# Reading an antibody interface on FosB

The target is the metallothiol transferase FosB from Nocardia.

Target sequence: MYIRMRIAYFSEVAVTIVLNHTIVPAADRHAAATFFADLLGLAVGGQIGPFAPVRVNDDLTLDFDDRVTVVPGHYGFLVDADTFDALLRRLARQPEVDFGSGVEHGWDRAINQLAGGRGVYVRAPDGHSYEFFTAAP

Starting antibody Fv, numbered sequentially along each chain: VH: EVQLVQSGGGLVKPGGSLRLSCAASGITISDNWMSWVRQAPGKGLEWVSVIFSSGNTSYADSVKGRFTISRDNSKNTLYLQMNSLRAEDTAVYYCAREKIGPSSSSYFDYWGQGTLVTVSS VL: DIQMTQSPSSLSASVGDRVTITCRASQSSKSPLNWYQQKPGKAPKLLIYATDKLQSGVPSRFSGSGSETEFTLTISSLHPDDFATYYCQQEFGSSQLTFGQGTKVEIK

All structures and outcomes here come from computation rather than experiment.

## 1. H:G101K

Binder residues carry H: (heavy) or L: (light), and target residues have no prefix. H:Gly101, in CDR-H3, hydrogen-bonds through its backbone to Arg90. Is lysine here a predicted gain, loss or neutral change for binding?

Result: A predicted gain, and this mutant becomes the parent sequence. Lysine keeps the backbone bond without adding contacts of its own, while L:Gln96 now packs against Arg93 and hydrogen-bonds to its backbone. The benefit may be indirect, perhaps from restraining a flexible loop.

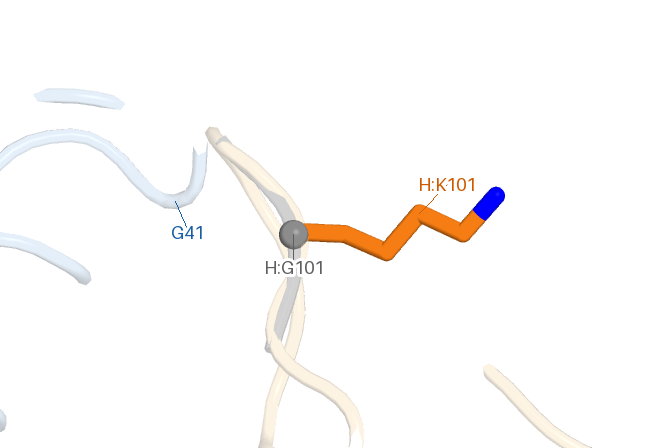
H:G101K near Gly41, with the old side chain gray, the new one orange and target residues blue. In every panel, a dashed line is a polar contact in that particular model; the description keeps to bonds found in a majority of the models.

## 2. L:E91R

L:Glu91, in CDR-L3, packs against Arg89 and Arg93 on a target helix and forms salt bridges with both. Would you expect arginine to help binding, hinder it or do neither?

Result: A large predicted hindrance. The mutant cannot be placed reliably on the target. Reversing the charge probably turns two attractions into repulsions.

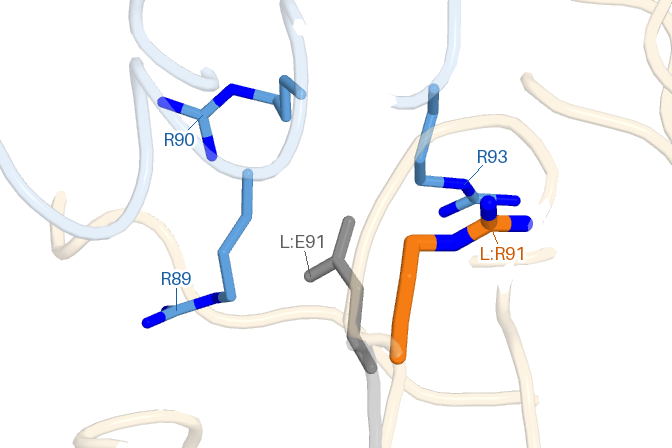
L:E91R laid onto the earlier pose, with Arg89, Arg90 and Arg93.

## 3. H:W33E

H:Trp33, in CDR-H1, hydrogen-bonds to Asp38 and packs against both Asp38 and Arg90. Will glutamate let the binder engage the target more strongly?

Result: No, much less strongly, by prediction. Glutamate forms a salt bridge with Arg90 but sits close to the negative Asp38. That repulsion and the missing ring likely outweigh the new bridge.

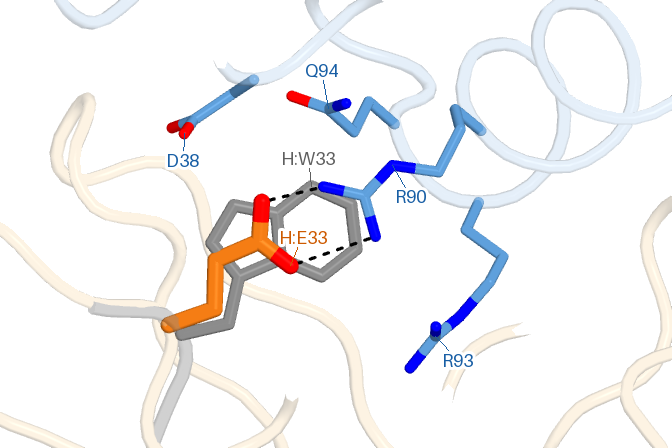
H:W33E with Asp38, Arg90, Arg93 and Gln94.

## 4. H:N56I

H:Asn56, in CDR-H2, rests against Glu96 in a target loop. Does isoleucine make the modelled association less stable?

Result: No, it is predicted to become more stable, and the replacement joins the parent sequence. Isoleucine packs against Phe35 and Gln94, while H:Ser53 and H:Ser54 gain hydrogen bonds to Asp38. H:Asp31 loses its bond to His30. The gain may reflect a reseating of CDR-H2 as much as the nonpolar contact itself.

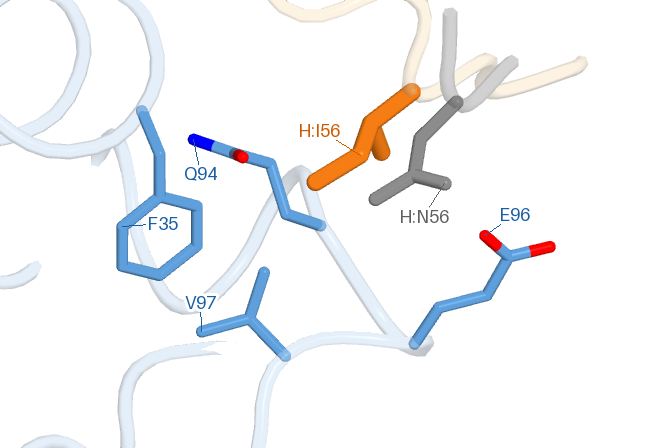
H:N56I with Phe35, Gln94, Glu96 and Val97.

## 5. H:S58R and L:K30R

H:Ser58, in CDR-H2, hydrogen-bonds to the backbone of Arg93, and L:Lys30, in CDR-L1, makes a backbone hydrogen bond with Arg89. Would you label arginine at both positions a gain, a loss or neutral?

Result: A large predicted loss. H:Arg58 lies against Pro95 but brings positive charge near Arg93, and L:Arg30 only grazes Arg89. The recently gained bonds to Asp38 also disappear. Repulsion is plausible, though neither replacement can be blamed individually.

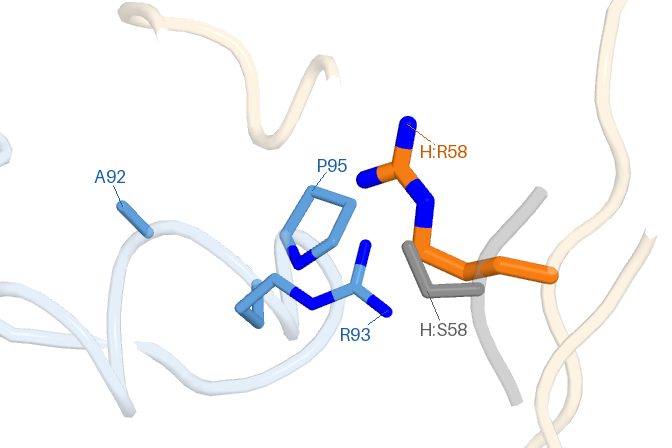
H:S58R with Ala92, Arg93 and Pro95.

## 6. H:E98I and H:S105A

In CDR-H3, H:Glu98 forms a salt bridge with Arg93, and H:Ser105 brushes Arg89. What is your verdict on isoleucine and alanine here: help, hindrance or neither?

Result: A large predicted hindrance, with no dependable model of the complex. Removing a charge partner of Arg93 is the likelier cause, but the paired replacements leave that unproven.

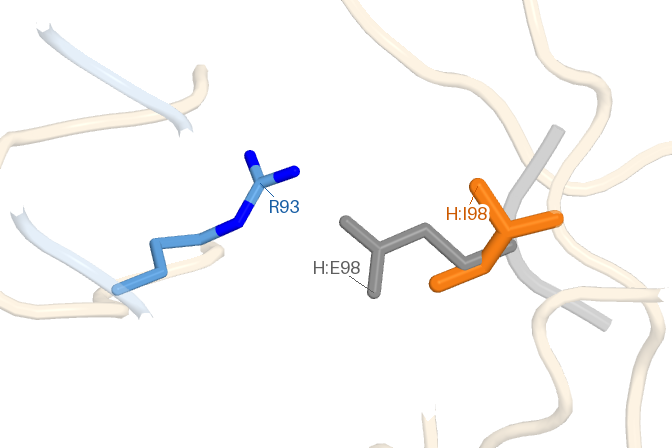
H:E98I with Arg93.

## 7. L:S95P

L:Ser95, in CDR-L3, has no consistent contact with the target. Will proline let the binder engage more strongly?

Result: No, about as strongly in the prediction, so the parent sequence stays. The new proline touches the target's Pro95, but this small, apparently peripheral contact seems to add little.

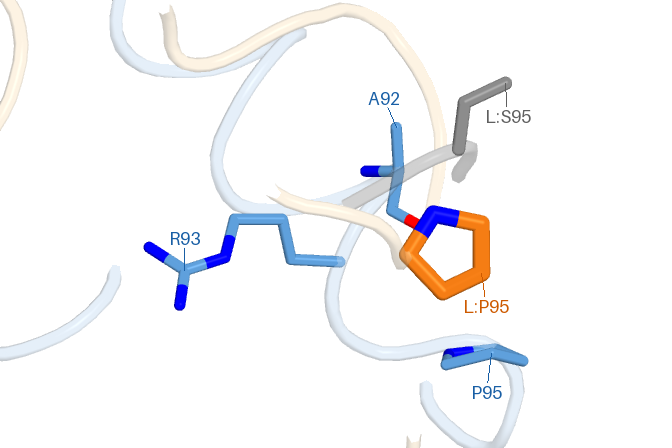
L:S95P with target Ala92, Arg93 and Pro95, the old binder laid onto the new pose.

## 8. H:S53Y and H:I100V

H:Ser53, in CDR-H2, hydrogen-bonds to Asp38 through both side chain and backbone. H:Ile100, in CDR-H3, packs against Gly41. Do tyrosine and valine at these positions make the association less stable?

Result: No, it is computed to become more stable, and both replacements enter the parent sequence. Tyrosine keeps the backbone bond, spreads across Thr34, Ala37, Asp38 and Val44, and hydrogen-bonds to the backbone of Leu42. Valine still meets Gly41.

Elsewhere, H:Asp31 reaches Val44 and H:Pro102 gains a backbone bond to Arg90, while L:Glu91 loses its bridge to Arg89. Broader coverage of the helix and adjoining loop may help, but the credit belongs to the pair.

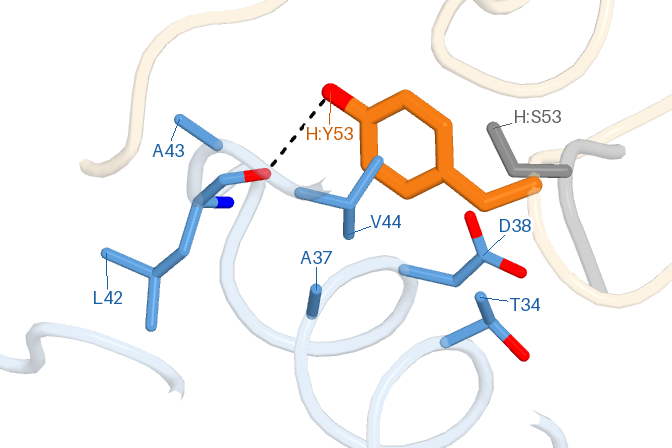
H:S53Y with Thr34, Ala37, Asp38, Leu42, Ala43 and Val44.

## 9. H:D31M

H:Asp31, in CDR-H1, lies against Val44. Is methionine a gain, a loss or neutral for binding?

Result: Neutral, by prediction, and it is not kept. Methionine touches both Val44 and Gly45, and the bridge from L:Glu91 to Arg89 returns. Matching a nonpolar side chain to this loop brings no evident benefit, perhaps because the site is exposed.

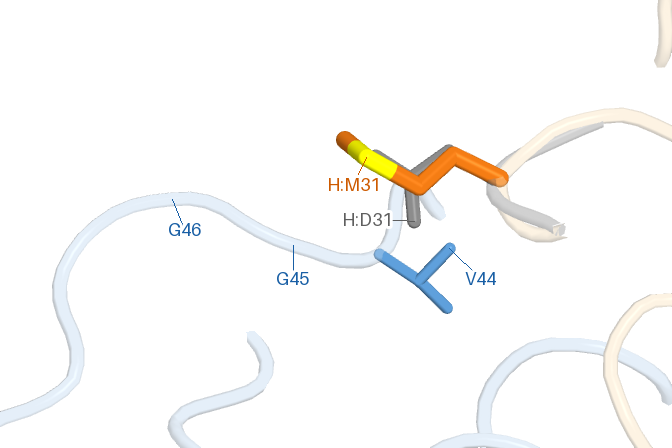
H:D31M with Val44, Gly45 and Gly46.

## 10. H:D31M and H:S54Q

Alongside H:Asp31's contact with Val44, H:Ser54 in CDR-H2 packs against Thr34 and hydrogen-bonds to Asp38 through side chain and backbone. Do methionine and glutamine together help, hinder or do neither?

Result: A large predicted hindrance. Glutamine gives up Asp38 to pack against Phe35 and bond to the backbone of the target's Ala31. Methionine shifts to Thr34, and H:Tyr53 loses Ala37 and Asp38. Since H:D31M alone is neutral, H:S54Q is the likely cause, its longer side chain apparently displacing the loop.

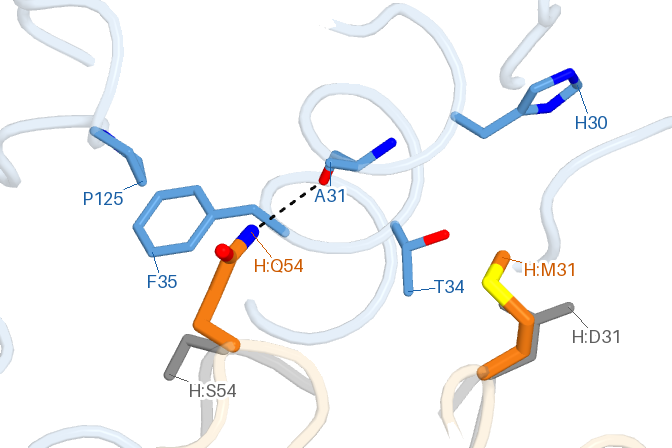
H:S54Q and H:D31M with target His30, Ala31, Thr34, Phe35 and Pro125, the old binder laid onto the new pose.

## 11. H:I56N

H:Ile56 now packs against Gln94 alone. Will restoring the original asparagine let the binder engage more strongly?

Result: No, about as strongly, according to the model, so isoleucine stays. Asparagine scarcely reaches Gln94, H:Phe52 loses its contact with Arg93, and L:Glu91 regains its bridge to Arg89. The earlier advantage of isoleucine seems to depend on context and may have faded with the replacements at H:53 and H:100.

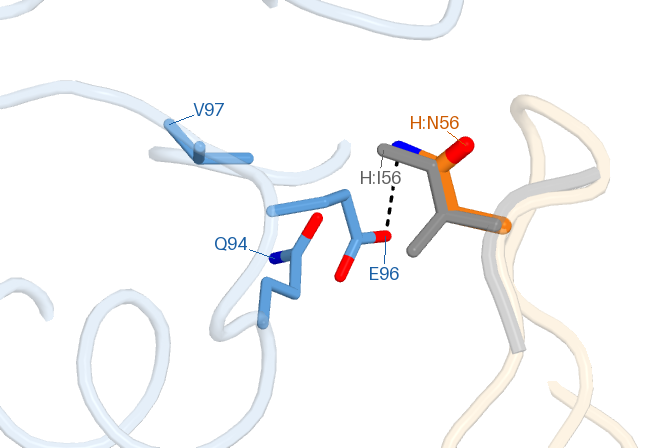
H:I56N with Gln94, Glu96 and Val97.

## 12. H:Y53I

H:Tyr53 covers Thr34, Ala37, Asp38 and Val44, with hydrogen bonds to Asp38 and Leu42. Does isoleucine make the association less stable?

Result: No, predicted stability is about the same, and tyrosine is retained. Isoleucine keeps only the Thr34 contact and the backbone bond to Asp38, while the bridge from L:Glu91 to Arg89 reappears. Tyrosine's many other contacts therefore look dispensable, and they are not enough to explain the gain in mutant 8.

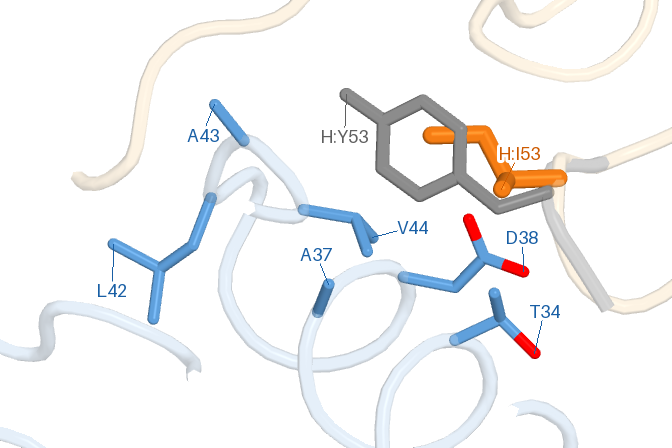
H:Y53I with Thr34, Ala37, Asp38, Leu42, Ala43 and Val44.

## 13. H:S54R

H:Ser54 sits against Thr34 and hydrogen-bonds to the acidic Asp38. How would you label arginine here: gain, loss or neutral?

Result: A large predicted loss. Arginine keeps the backbone bond but lies against Phe35 without forming a salt bridge to Asp38. Like glutamine, it loses serine's side-chain bond and the Thr34 contact, which suggests that a short hydrogen-bond donor fits this spot best.

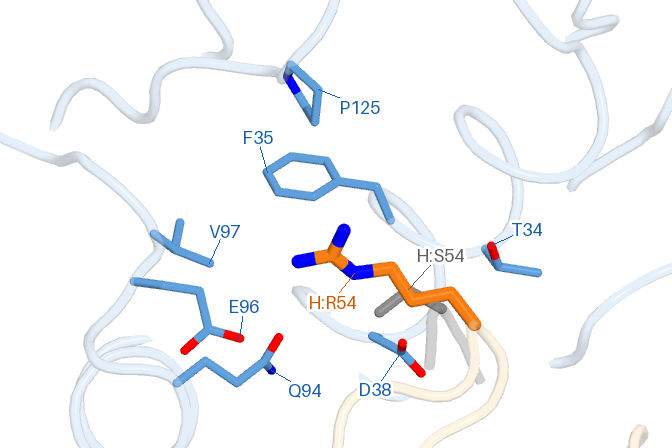
H:S54R with Thr34, Phe35, Asp38, Gln94, Glu96, Val97 and Pro125.

## 14. L:S31A

L:Ser31, in CDR-L1, packs against Arg89. Is alanine a help, a hindrance or neither?

Result: Neither, really, in the prediction, and serine stays. Alanine makes the same contact, so the hydroxyl appears unnecessary. L:Glu91 also loses its packing and salt bridge with Arg93, and the contacts do not explain why this costs so little.

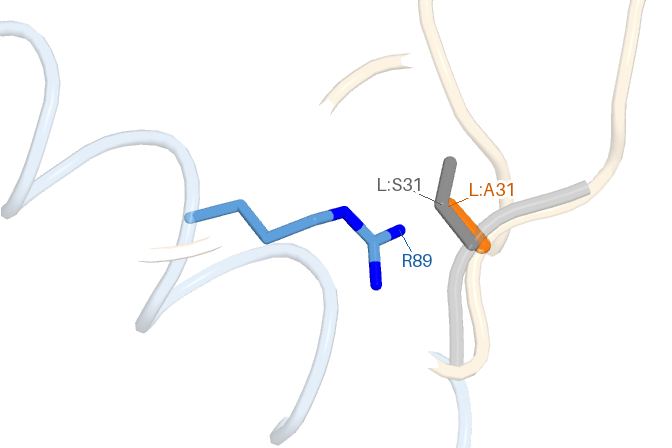
L:S31A with Arg89.

## 15. H:P102F

H:Pro102, in CDR-H3, rests on Gly41 and makes a backbone hydrogen bond with Arg90. Will phenylalanine let the binder engage more strongly?

Result: No, it is predicted to engage less strongly. The ring reaches Leu40, Leu42 and Thr83, but both original contacts vanish. Proline's rigidity may hold the backbone in position for Arg90, which extra nonpolar packing apparently cannot make up for.

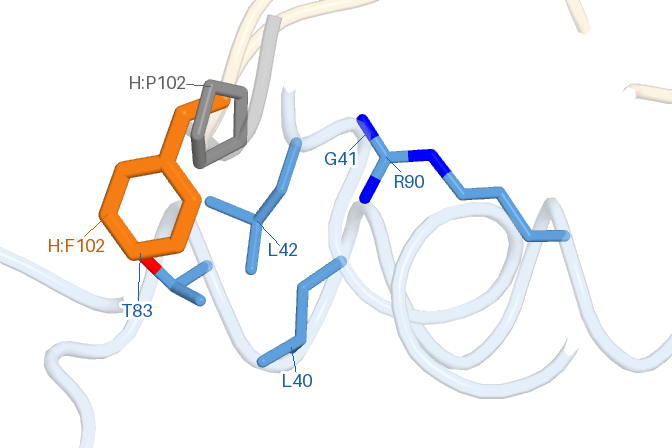
H:P102F with Leu40, Gly41, Leu42, Thr83 and Arg90.

## 16. H:E98M and H:P102Y

H:Glu98 pairs with Arg93, while H:Pro102 meets Gly41 and Arg90. Do methionine and tyrosine at these positions make the association less stable?

Result: Yes, it is predicted to become far less stable, and no convincing bound arrangement emerges. Either replacement could contribute: the acid facing Arg93 is gone, as in mutant 6, and an aromatic ring supplants proline, as in mutant 15.

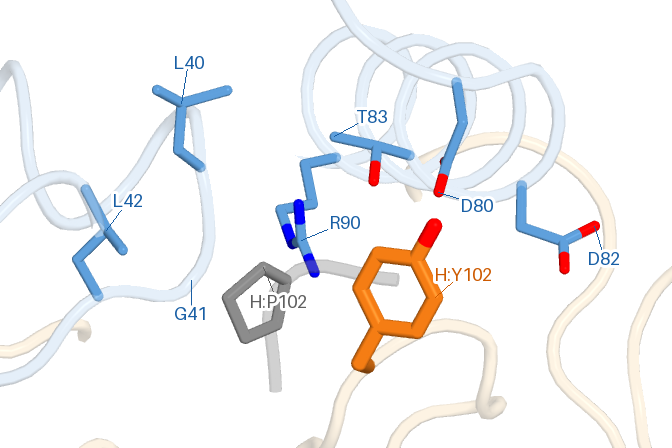
H:P102Y laid onto the earlier pose, with Leu40, Gly41, Leu42, Asp80, Asp82, Thr83 and Arg90.

## 17. H:T57G

H:Thr57, in CDR-H2, makes only glancing contact with Glu96. Is glycine a gain, a loss or neutral?

Result: Neutral, by prediction, so the parent sequence is unchanged. Glycine has no lasting contact with the target, and although a few contacts shift elsewhere, the threonine side chain seems to contribute little.

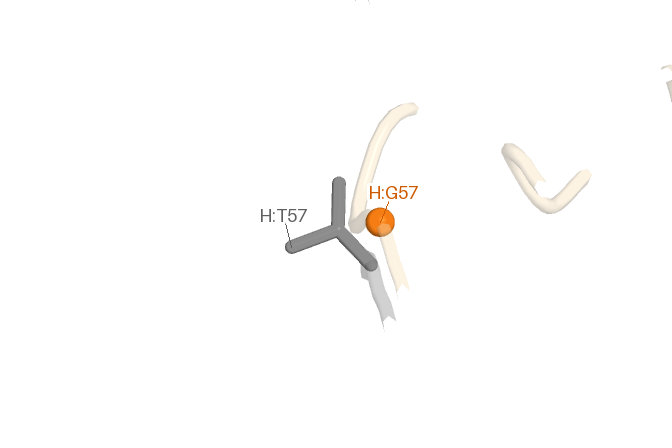
H:T57G, with no target residue close enough to be drawn.

## What the target wants from a binder

The best design is mutant 8, carrying H:G101K, H:N56I, H:S53Y and H:I100V. It is predicted to bind far better than the starting antibody, with a confidently modelled interface.

Final sequence: VH: EVQLVQSGGGLVKPGGSLRLSCAASGITISDNWMSWVRQAPGKGLEWVSVIFYSGITSYADSVKGRFTISRDNSKNTLYLQMNSLRAEDTAVYYCAREKVKPSSSSYFDYWGQGTLVTVSS VL: DIQMTQSPSSLSASVGDRVTITCRASQSSKSPLNWYQQKPGKAPKLLIYATDKLQSGVPSRFSGSGSETEFTLTISSLHPDDFATYYCQQEFGSSQLTFGQGTKVEIK

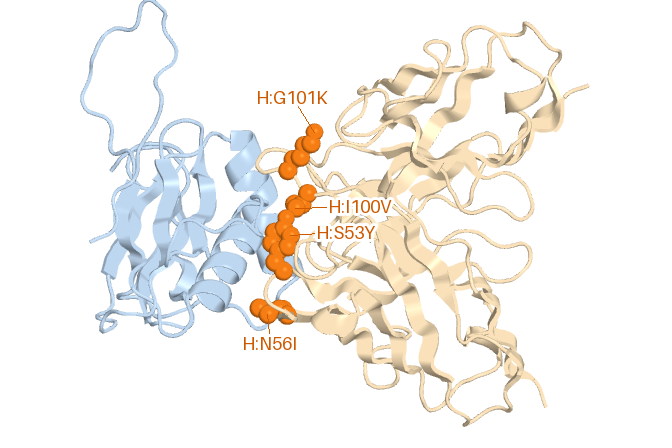
The final complex, with the target pale blue, the binder pale orange and side chains that differ from the start as orange spheres.

At the helix bearing Arg89, Arg90 and Arg93, the predictions favor acidic partners. Glutamate at L:91 has the clearest support, although its individual salt bridges come and go. Glutamate at H:98 also looks important, but it is only ever replaced alongside another residue. In CDR-H3, the predictions prefer lysine to glycine at H:101 and proline to an aromatic ring at H:102, where both backbones bond to Arg90.

Around Asp38, they favor tryptophan at H:33, spanning Asp38 and Arg90, and a small serine at H:54. Tyrosine or isoleucine serves at H:53, with valine at H:100 against Gly41. Isoleucine at H:56 helps in one setting and matters little in another, while H:31, H:57, L:31 and L:95 each tolerate the replacement tried.

The predictions argue against positive charge at L:91 and possibly H:58, an acid at H:33 beside Asp38, and long side chains at H:54. They favor preserving the charge pairing and close-fitting hydrogen bonds on these two helices over adding contacts around them.